Side-chain changes in an antibody Fv against a DUF2795 protein

A methionine on a helix near the C-terminus marks the binding site on this target, a DUF2795 domain-containing protein from Actinomycetota. The starting antibody Fv meets it with CDR-H3, and also reaches another helix and the N-terminal loop. All structures here are models, and their effects on binding are predicted rather than measured.

Target sequence: MDNLGSMGNIQQYLQGINFPAQKEEVASGAEGNGAPQGVVDQIRNAATERFNGPQEVMQAIGGGQ

Starting Fv: VH: QVQLVQSGAEVKKPGSSVKVSCKASGGIIRNLDISWVRQAPGQGLEWMGWIIPRLEMTNYAQKFQGRVIITADESSNTAYMELNSLKSEDTAVYYCAKLKYADYDDWNNLFLFFDGIWGQGTMVTVSS VL: DIVLTQTPLSLPVSLGDQASISCRSSQSLLHSNGNSYLHWYLQKPGQSPKLLIYKVSNRYSGVPDRFSGSGSGTDFTLKISRVEAEDLGVYFCSQESVDSPATFGAGTKLELK

This is the structural model for those sequences.
């Protein structure tokens, strides 16, 4: 992971999660896969209660500007 | 408007460490994605790594993996870059710069670029 | 790593001239989503770099329309239609891709002659 925009490796924290999934299923799964607490917290704080796939998770945690 | 102000110039001996600060104003460091780059005299820019504080995530260029530590401190509203085991080739101007999100791809890669908010630079000279 | 080769390295101009700067990458920057993450910066003497163009052709906020970017694949160009004194300095291209660190060209110095 050595490019400027390599947040894509966050996918490793989402392995084993069956989408579509409820927010807490995704948060707990990511936590169990060793995600940083900041990632887990952003998932739990997302407005969406249900994620249809990993890309929706990435949008929810990467959209703060 | 967000501004980034860096610590002053440093002269270091080989084998020592340097910790450069990057203080934010007009914004909260937790909400700022910060990258560190350097520019050796007469050379181009070199990316060192970034931090996304709200995600508690860092990414280091492989060249610097094991020597660089990038952190953010919410209480001082400051990001830091620490470079260890300094060598003469580490002599450079070090910049912190704000990142902006550009795109997502189908494999959840996020592409970032430097938007126009950079610190003023910190000269680090490594000499015997 | 992806190498970005800029030509020329030095570009002497008169004010009002058109200027053209080339950036060639060692491999295609075309991403599967159709974008290329090739950006252009200007660094004026004693200043930090400033973003001019992102993703090949998009002018950053506040950048005059005399700056334009174009290209695809491995060949990219920055053009300045009428050089002004404030445009002098060193221009860098940069790239990011999925499997290479972000890299920068060596720069093109735009200077008066």
């Amino acid at each position: 992971m050595d490019n400027l925009g390599s947040m894509g490796n966050i996918q490793q924290y989402l392995q084993g999660i069956n989408f579509p999934a409820q927010k807490e299923e995704v948060a707990s799964g990511a936590e169990g896969n060793g995600a940083p607490q900041g990632v887990v917290d952003q998932i739990r704080n997302a407005a969406t209660e249900r994620f249809n796939g990993p890309q929706e998770v990435m949008q929810a945690i990467g959209g703060g500007q | 408007q967000v501004q980034l102000v860096q610590s002053g110039a440093e002269v270091k001996k080989p084998g020592s460490s340097v910790k450069v600060s990057c203080k934010a104003s007009g914004g909260i460091i937790r909400n700022l994605d910060i990258s560190w780059v350097r520019q050796a005299p007469g050379q181009g820019l070199e990316w060192m790594g970034w931090i996304i504080p709200r995600l508690e995530m860092t990414n280091y260029a492989q060249k610097f993996q094991g020597r660089v530590i990038i952190t953010a401190d919410e209480s001082s509203n400051t990001a830091y870059m620490e470079l260890n085991s300094l060598k003469s080739e580490d002599t450079a101007v070090y910049y912190c710069a704000k990142l902006k999100y550009a795109d997502y791809d189908d494999w959840n890669n996020l592409f970032l670029f430097f938007d126009g908010i950079w610190g003023q630079g910190t000269m680090v000279t490594v000499s015997s | 790593d992806i190498v970005l080769t800029q030509t020329p390295l030095s570009l002497p101009v008169s004010l009002g001239d058109q200027a053209s700067i080339s950036c060639r990458s060692s491999q295609s920057l075309l991403h599967s989503n159709g974008n290329s993450y090739l950006h252009w910066y200007l660094q004026k003497p004693g200043q930090s770099p400033k973003l001019l163009i992102y993703k090949v052709s998009n002018r950053y906020s506040g950048v005059p329309d005399r700056f334009s970017g174009s290209g695809s694949g491995t060949d990219f160009t920055l053009k300045i239609s009428r050089v002004e004194a404030e445009d002098l300095g060193v221009y860098f291209c940069s790239q990011e891709s999925v499997d290479s660190p972000a890299t920068f060209g060596a720069g093109t110095k735009l200077e008066l002659k």

Binder residues carry H: or L: for the heavy or light chain, and target residues have no prefix. Numbering is sequential along each chain. Each design is built on the reference, the best so far, and its changes are kept only if predicted binding improves.

The first design combines H:I52->T in CDR-H2 with H:Y104->W and H:D106->G in CDR-H3. With these present, the binder's hold is predicted to loosen. In the starting Fv, H:Y104 lies against M58, Q59 and G62 and hydrogen-bonds to the backbone of M58 and G62, while H:I52 and H:D106 only graze M7 and Q55, respectively. Tryptophan is bulkier and glycine may slacken the loop, but the variant cannot be placed reliably enough to tell.

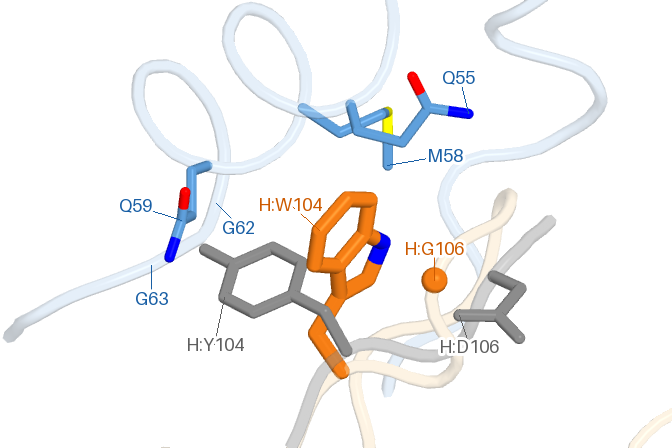
H:Y104->W and H:D106->G near Q55, M58 and G62, with old side chains gray, new ones orange and target residues blue. Here and below, any dashes link polar atoms that lie close in one sampled model; the text goes by what most predictions agree on, which may be fewer bonds.

Next come H:F111->N and H:L112->K in CDR-H3. In predicted binding, this variant is impaired. H:L112 rests on L4 in the reference, and H:F111 brushes G5. Polar replacements plausibly make poor partners for the target's leucine, though their contacts are uncertain.

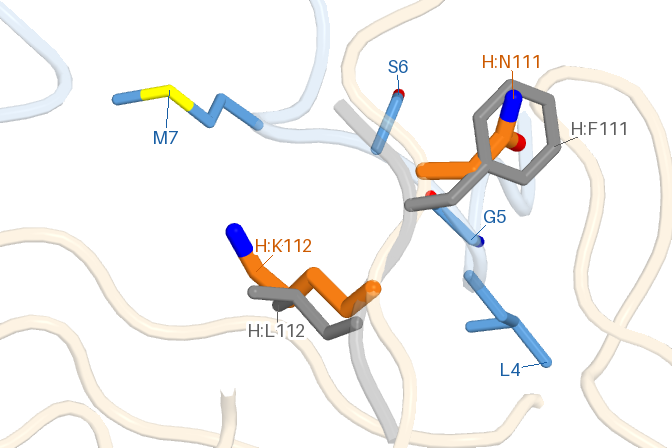
H:L112->K and H:F111->N beside L4, G5 and M7.

With L:P101->K in CDR-L3, computed affinity sinks far below the reference. The proline sits against D2. Lysine might seem a natural partner for that aspartate, but no dependable complex emerges. The compact ring may matter more here than charge.

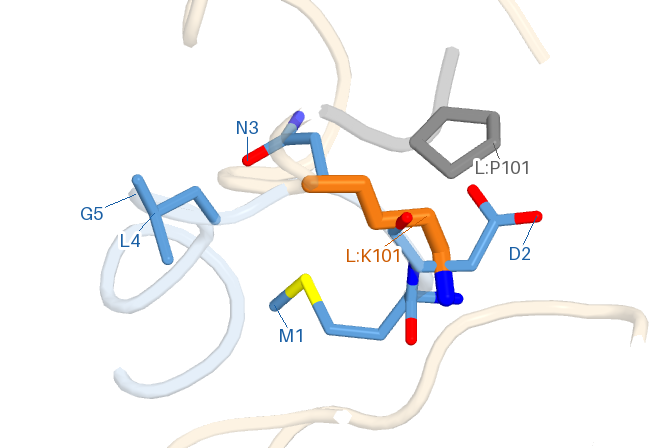
L:P101->K, overlaid on the earlier pose, near D2, N3 and L4.

The CDR-H2 mutant with H:L55->V and H:E56->P is expected to bind much less avidly than the reference. H:L55 nestles against V39 and Q42, while H:E56 touches Q37 and G38 and hydrogen-bonds to the G38 backbone. The new arrangement is unresolved, but valine's shorter reach and proline's constrained backbone could each spoil the fit to this helix.

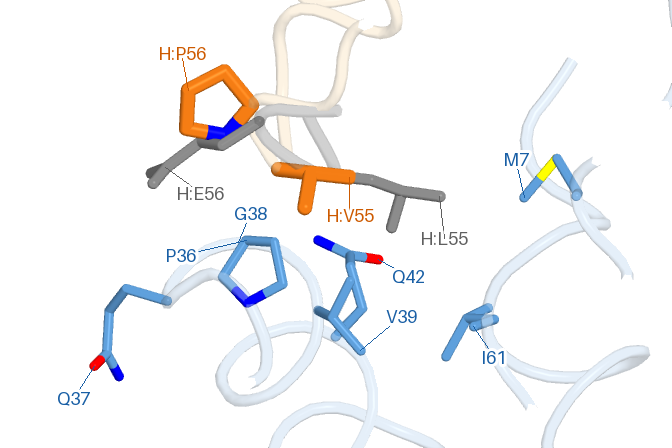
H:L55->V and H:E56->P, overlaid on the earlier pose, by Q37, G38, V39 and Q42.

Following H:Y104->D and H:F114->V in CDR-H3, predicted affinity is roughly maintained. The tyrosine's contacts with M58, Q59 and G62 disappear, as does the phenylalanine's with L4, and neither replacement finds a lasting partner. New packing of H:M57 against P36 and H:N59 against L4 may compensate. The starting Fv remains the reference.

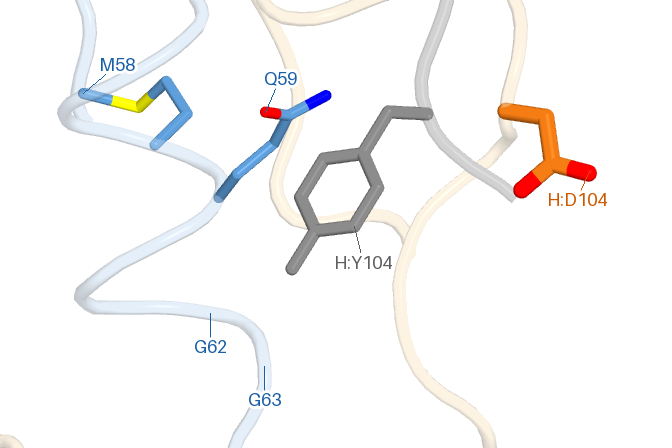
H:Y104->D near M58, Q59, G62 and G63.

According to the prediction, the CDR-H3 variant with H:Y101->R, H:N109->L and H:L110->I binds far better than the reference. H:R101 replaces the tyrosine's packing against G62 and Q65 with a hydrogen bond to the G62 backbone. H:L109 rests on N9, where asparagine only skimmed G8. H:I110 leaves M7 for G8 and M58, making a main-chain hydrogen bond with G8.

The pose shifts, bringing H:N108 onto I10, L:Y37 onto M7 and the L:V98 backbone into a hydrogen bond with that of G5. Pairing with the exposed backbone of this glycine-rich loop may explain the gain, though no single change can claim it. This design becomes the reference.

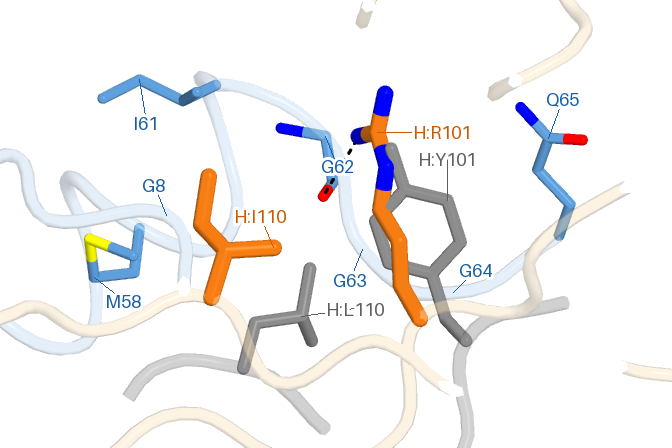
H:Y101->R and H:L110->I with G8, M58, G62 and Q65.

Provided H:D106->E and H:N108->Y are present in CDR-H3, the modelled hold tightens. Glutamate reaches Q55, where the shorter aspartate had no consistent partner. Tyrosine keeps the asparagine's main-chain bond with I10 and its packing against I10, Q11, L14 and M58, and adds P54. A ring probably fills this largely nonpolar patch more fully. Although H:E56 loses its hydrogen bond to G38, both changes pass into the reference.

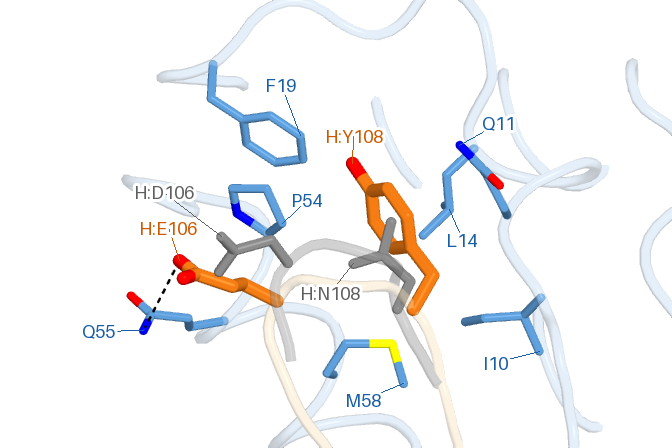
H:N108->Y and H:D106->E among I10, Q11, L14, P54, Q55 and M58.

Binding-wise, the H:L55->F variant is predicted to be severely impaired. Phenylalanine retains the leucine's partners, V39, Q42 and I61, and even adds I10. But H:M57 comes off V39, H:R101 stops packing against G62, and H:Y104 leaves Q59. The larger ring may wedge the surfaces apart, so an extra local contact need not be a net gain.

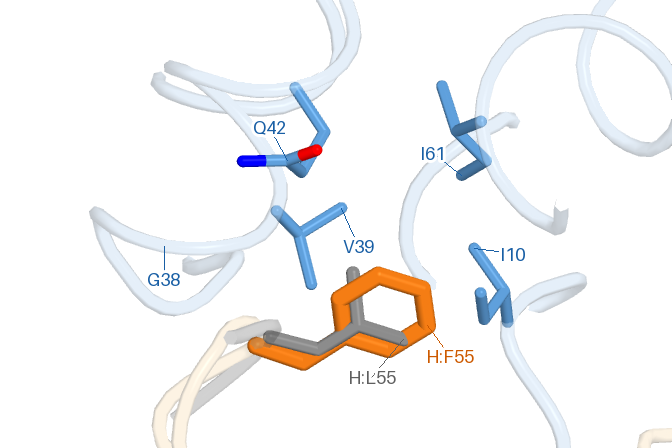
H:L55->F beside I10, V39, Q42 and I61.

With H:R101->E, H:Y104->H and H:D105->Y in CDR-H3, expected affinity falls below the reference. The arginine's hydrogen bonds to the I61 and G62 backbone give way to a glancing contact with Q65. Backbone carbonyls at a helix's C-terminal end generally suit a positive side chain better than an acid. Histidine also loses the tyrosine's seat on M58, Q59 and G62. H:Y105 settles against M58, I61 and G62, apparently without making up the difference.

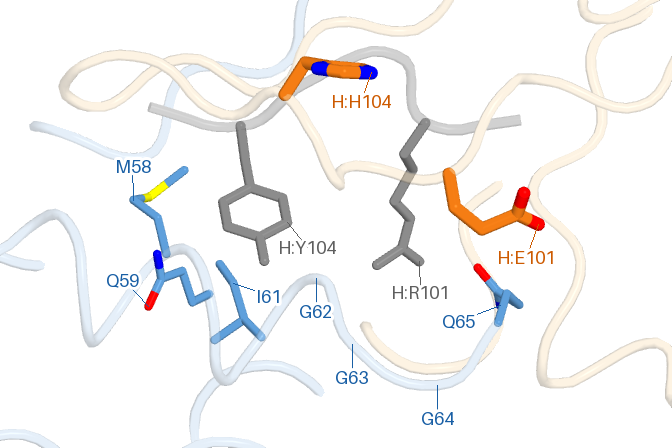
H:R101->E and H:Y104->H near M58, I61, G62 and Q65.

The H:F114->K mutant, near the base of CDR-H3, is expected to bind more avidly than the reference. In this pose, neither side chain consistently touches the target. Elsewhere, H:I110 picks up G62 and H:N59 loses a hydrogen bond to the M7 backbone. These contacts do not really explain the gain, which may be an indirect effect on loop shape. The lysine joins the reference.

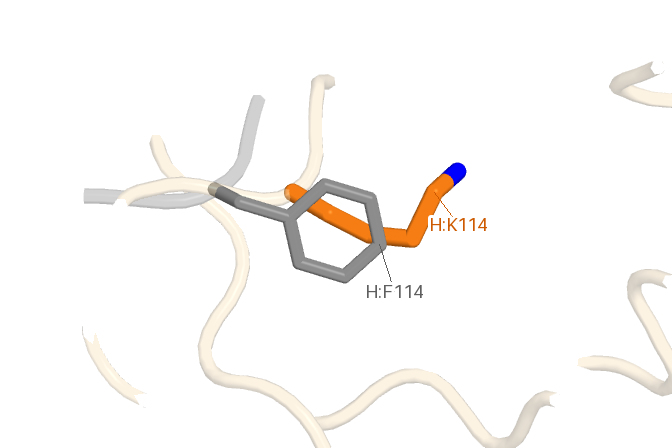
H:F114->K, with no target residue close enough to draw.

Following H:L55->R, H:E106->D and H:I110->Y, computed affinity decreases sharply. In the reference, H:L55 fits among V39, Q42 and I61, the H:E106 backbone hydrogen-bonds to Q55, and H:I110 bridges G8, M58 and G62. The variant has no trustworthy pose, but charge at the leucine's seat and bulk at the isoleucine's are both plausible culprits.

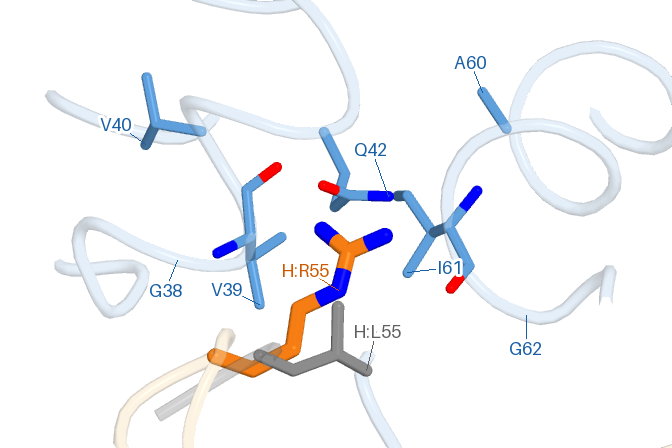
H:L55->R, overlaid on the earlier pose, near V39, Q42 and I61.

The design with H:L55->I, H:R101->K and, in CDR-L3, L:E96->F is predicted to bind far worse than the reference. Besides the leucine's site, it alters the arginine now lying against Q65 and a glutamate touching M7. Its placement is too uncertain to apportion blame, though even isoleucine differs in shape from leucine, branching closer to the backbone.

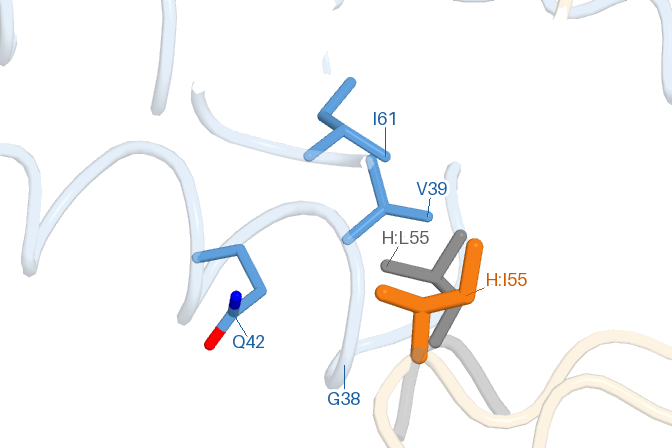
H:L55->I beside G38, V39, Q42 and I61.

With H:Y104->L, H:F111->V and H:L112->I present in CDR-H3, the modelled hold loosens. Tyrosine spans Q55, M58, Q59, G62 and G63, whereas leucine reaches only Q59. The other two positions let go of M7, and H:Y108 loses its packing and main-chain bond with I10. Despite new contacts from H:W107 and H:L109, staying hydrophobic seems insufficient when reach and shape change.

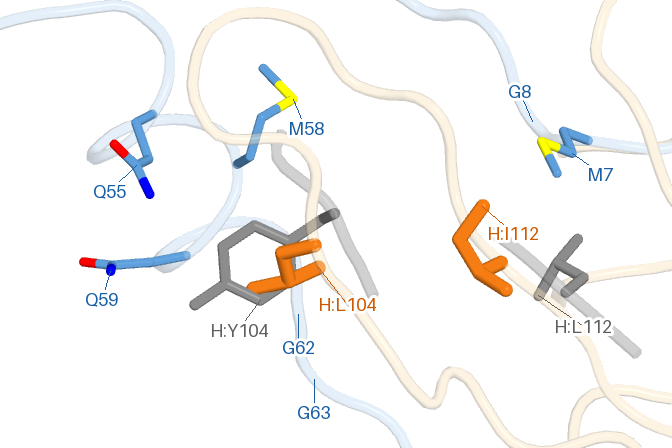
H:Y104->L and H:L112->I with M7, Q55, M58, Q59 and G62.

The variant with H:L55->F, H:E106->D and H:Y108->L is strongly impaired in predicted binding. Phenylalanine keeps the leucine's three partners, but was already costly alone. Position H:106 loses its bond to Q55, and H:L108 lies against M7 and N9, abandoning the tyrosine's patch around I10, L14 and M58. Those losses may add to the penalty.

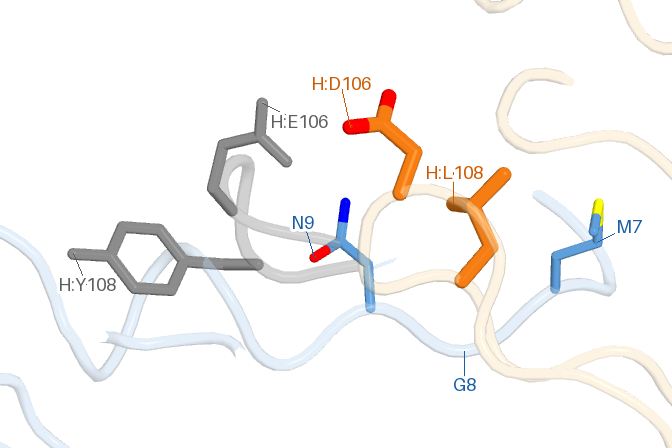
H:Y108->L and H:E106->D, with the old binder overlaid on the new pose and M7, G8 and N9 drawn.

Combining H:D33->E in CDR-H1 with H:E106->Y and L:P101->V sends expected affinity far below the reference. The aspartate's hydrogen bond to Q65 goes, and glutamate merely brushes G62. H:Y106 trades a backbone hydrogen bond for packing against P54 and Q55, while L:V101 only skims G5. H:W47 and H:W50 also lose their packing against S6 and G8, respectively, suggesting that the N-terminal loop is less well seated.

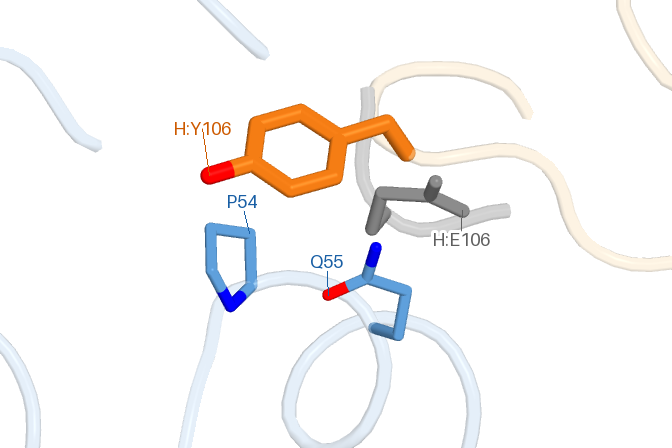
H:E106->Y beside P54 and Q55.

The mutant with H:D33->N and H:E106->Y is predicted to bind less avidly than the reference. Asparagine also forfeits the Q65 bond, just grazing G63 and G64, and tyrosine again touches Q55 without the hydrogen bond. H:Y104 slips off Q55 and G63, and H:Y108 off M58. The new ring may disturb its neighbours, but the two changes cannot be separated.

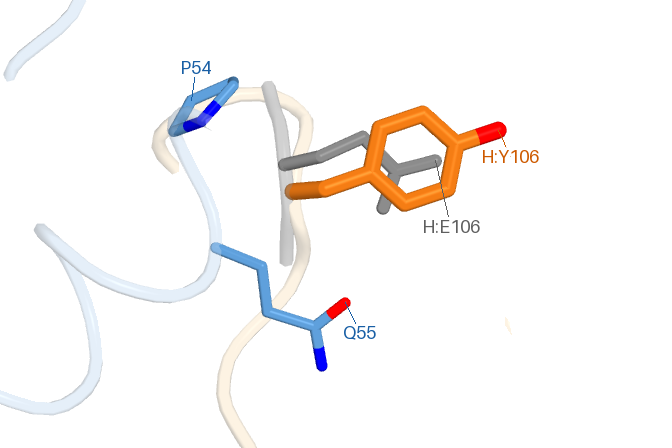
H:E106->Y with P54 and Q55 of the target.

The best design overall carries H:Y101->R, H:D106->E, H:N108->Y, H:N109->L, H:L110->I and H:F114->K, all in CDR-H3. It is predicted to bind far better than the starting Fv, with a confidently modelled interface.

Final Fv: VH: QVQLVQSGAEVKKPGSSVKVSCKASGGIIRNLDISWVRQAPGQGLEWMGWIIPRLEMTNYAQKFQGRVIITADESSNTAYMELNSLKSEDTAVYYCAKLKRADYDEWYLIFLFKDGIWGQGTMVTVSS VL: DIVLTQTPLSLPVSLGDQASISCRSSQSLLHSNGNSYLHWYLQKPGQSPKLLIYKVSNRYSGVPDRFSGSGSGTDFTLKISRVEAEDLGVYFCSQESVDSPATFGAGTKLELK

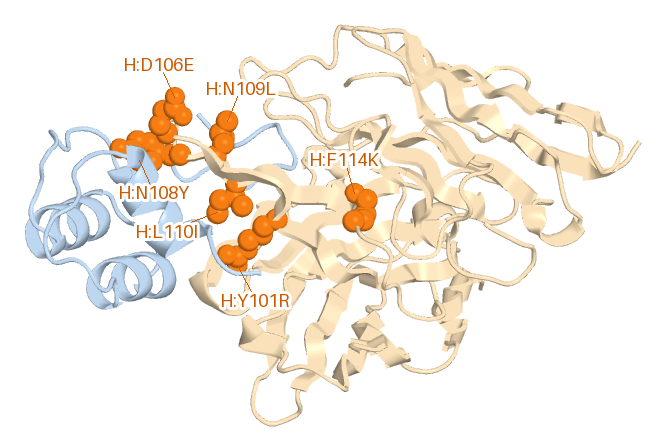
The final complex, with the target pale blue, the binder pale orange and side chains that differ from the start as orange spheres.

The predictions favor a CDR-H3 that pairs with the target's backbone at G8 and I10 while covering M58. That means tyrosine at H:108, leucine at H:109, isoleucine at H:110 and, in the final pose, tyrosine at H:104, although these were tested only in combinations. H:F111, H:L112, L:Y37 and L:E96 surround M7, and CDR-L3 bonds to the backbone of G5 and S6. At the polar edges, the models favor H:D33 and H:R101 by Q65 and H:E106 by Q55, with lysine at H:114 away from the contact surface.

They also favor leucine at H:55, against V39, Q42 and I61: every design replacing it has much weaker predicted binding, though only phenylalanine is tested alone. The predictions argue against lysine at L:101, against combinations that strip packing from M7, and against extra bulk that wins one contact at the expense of its neighbours.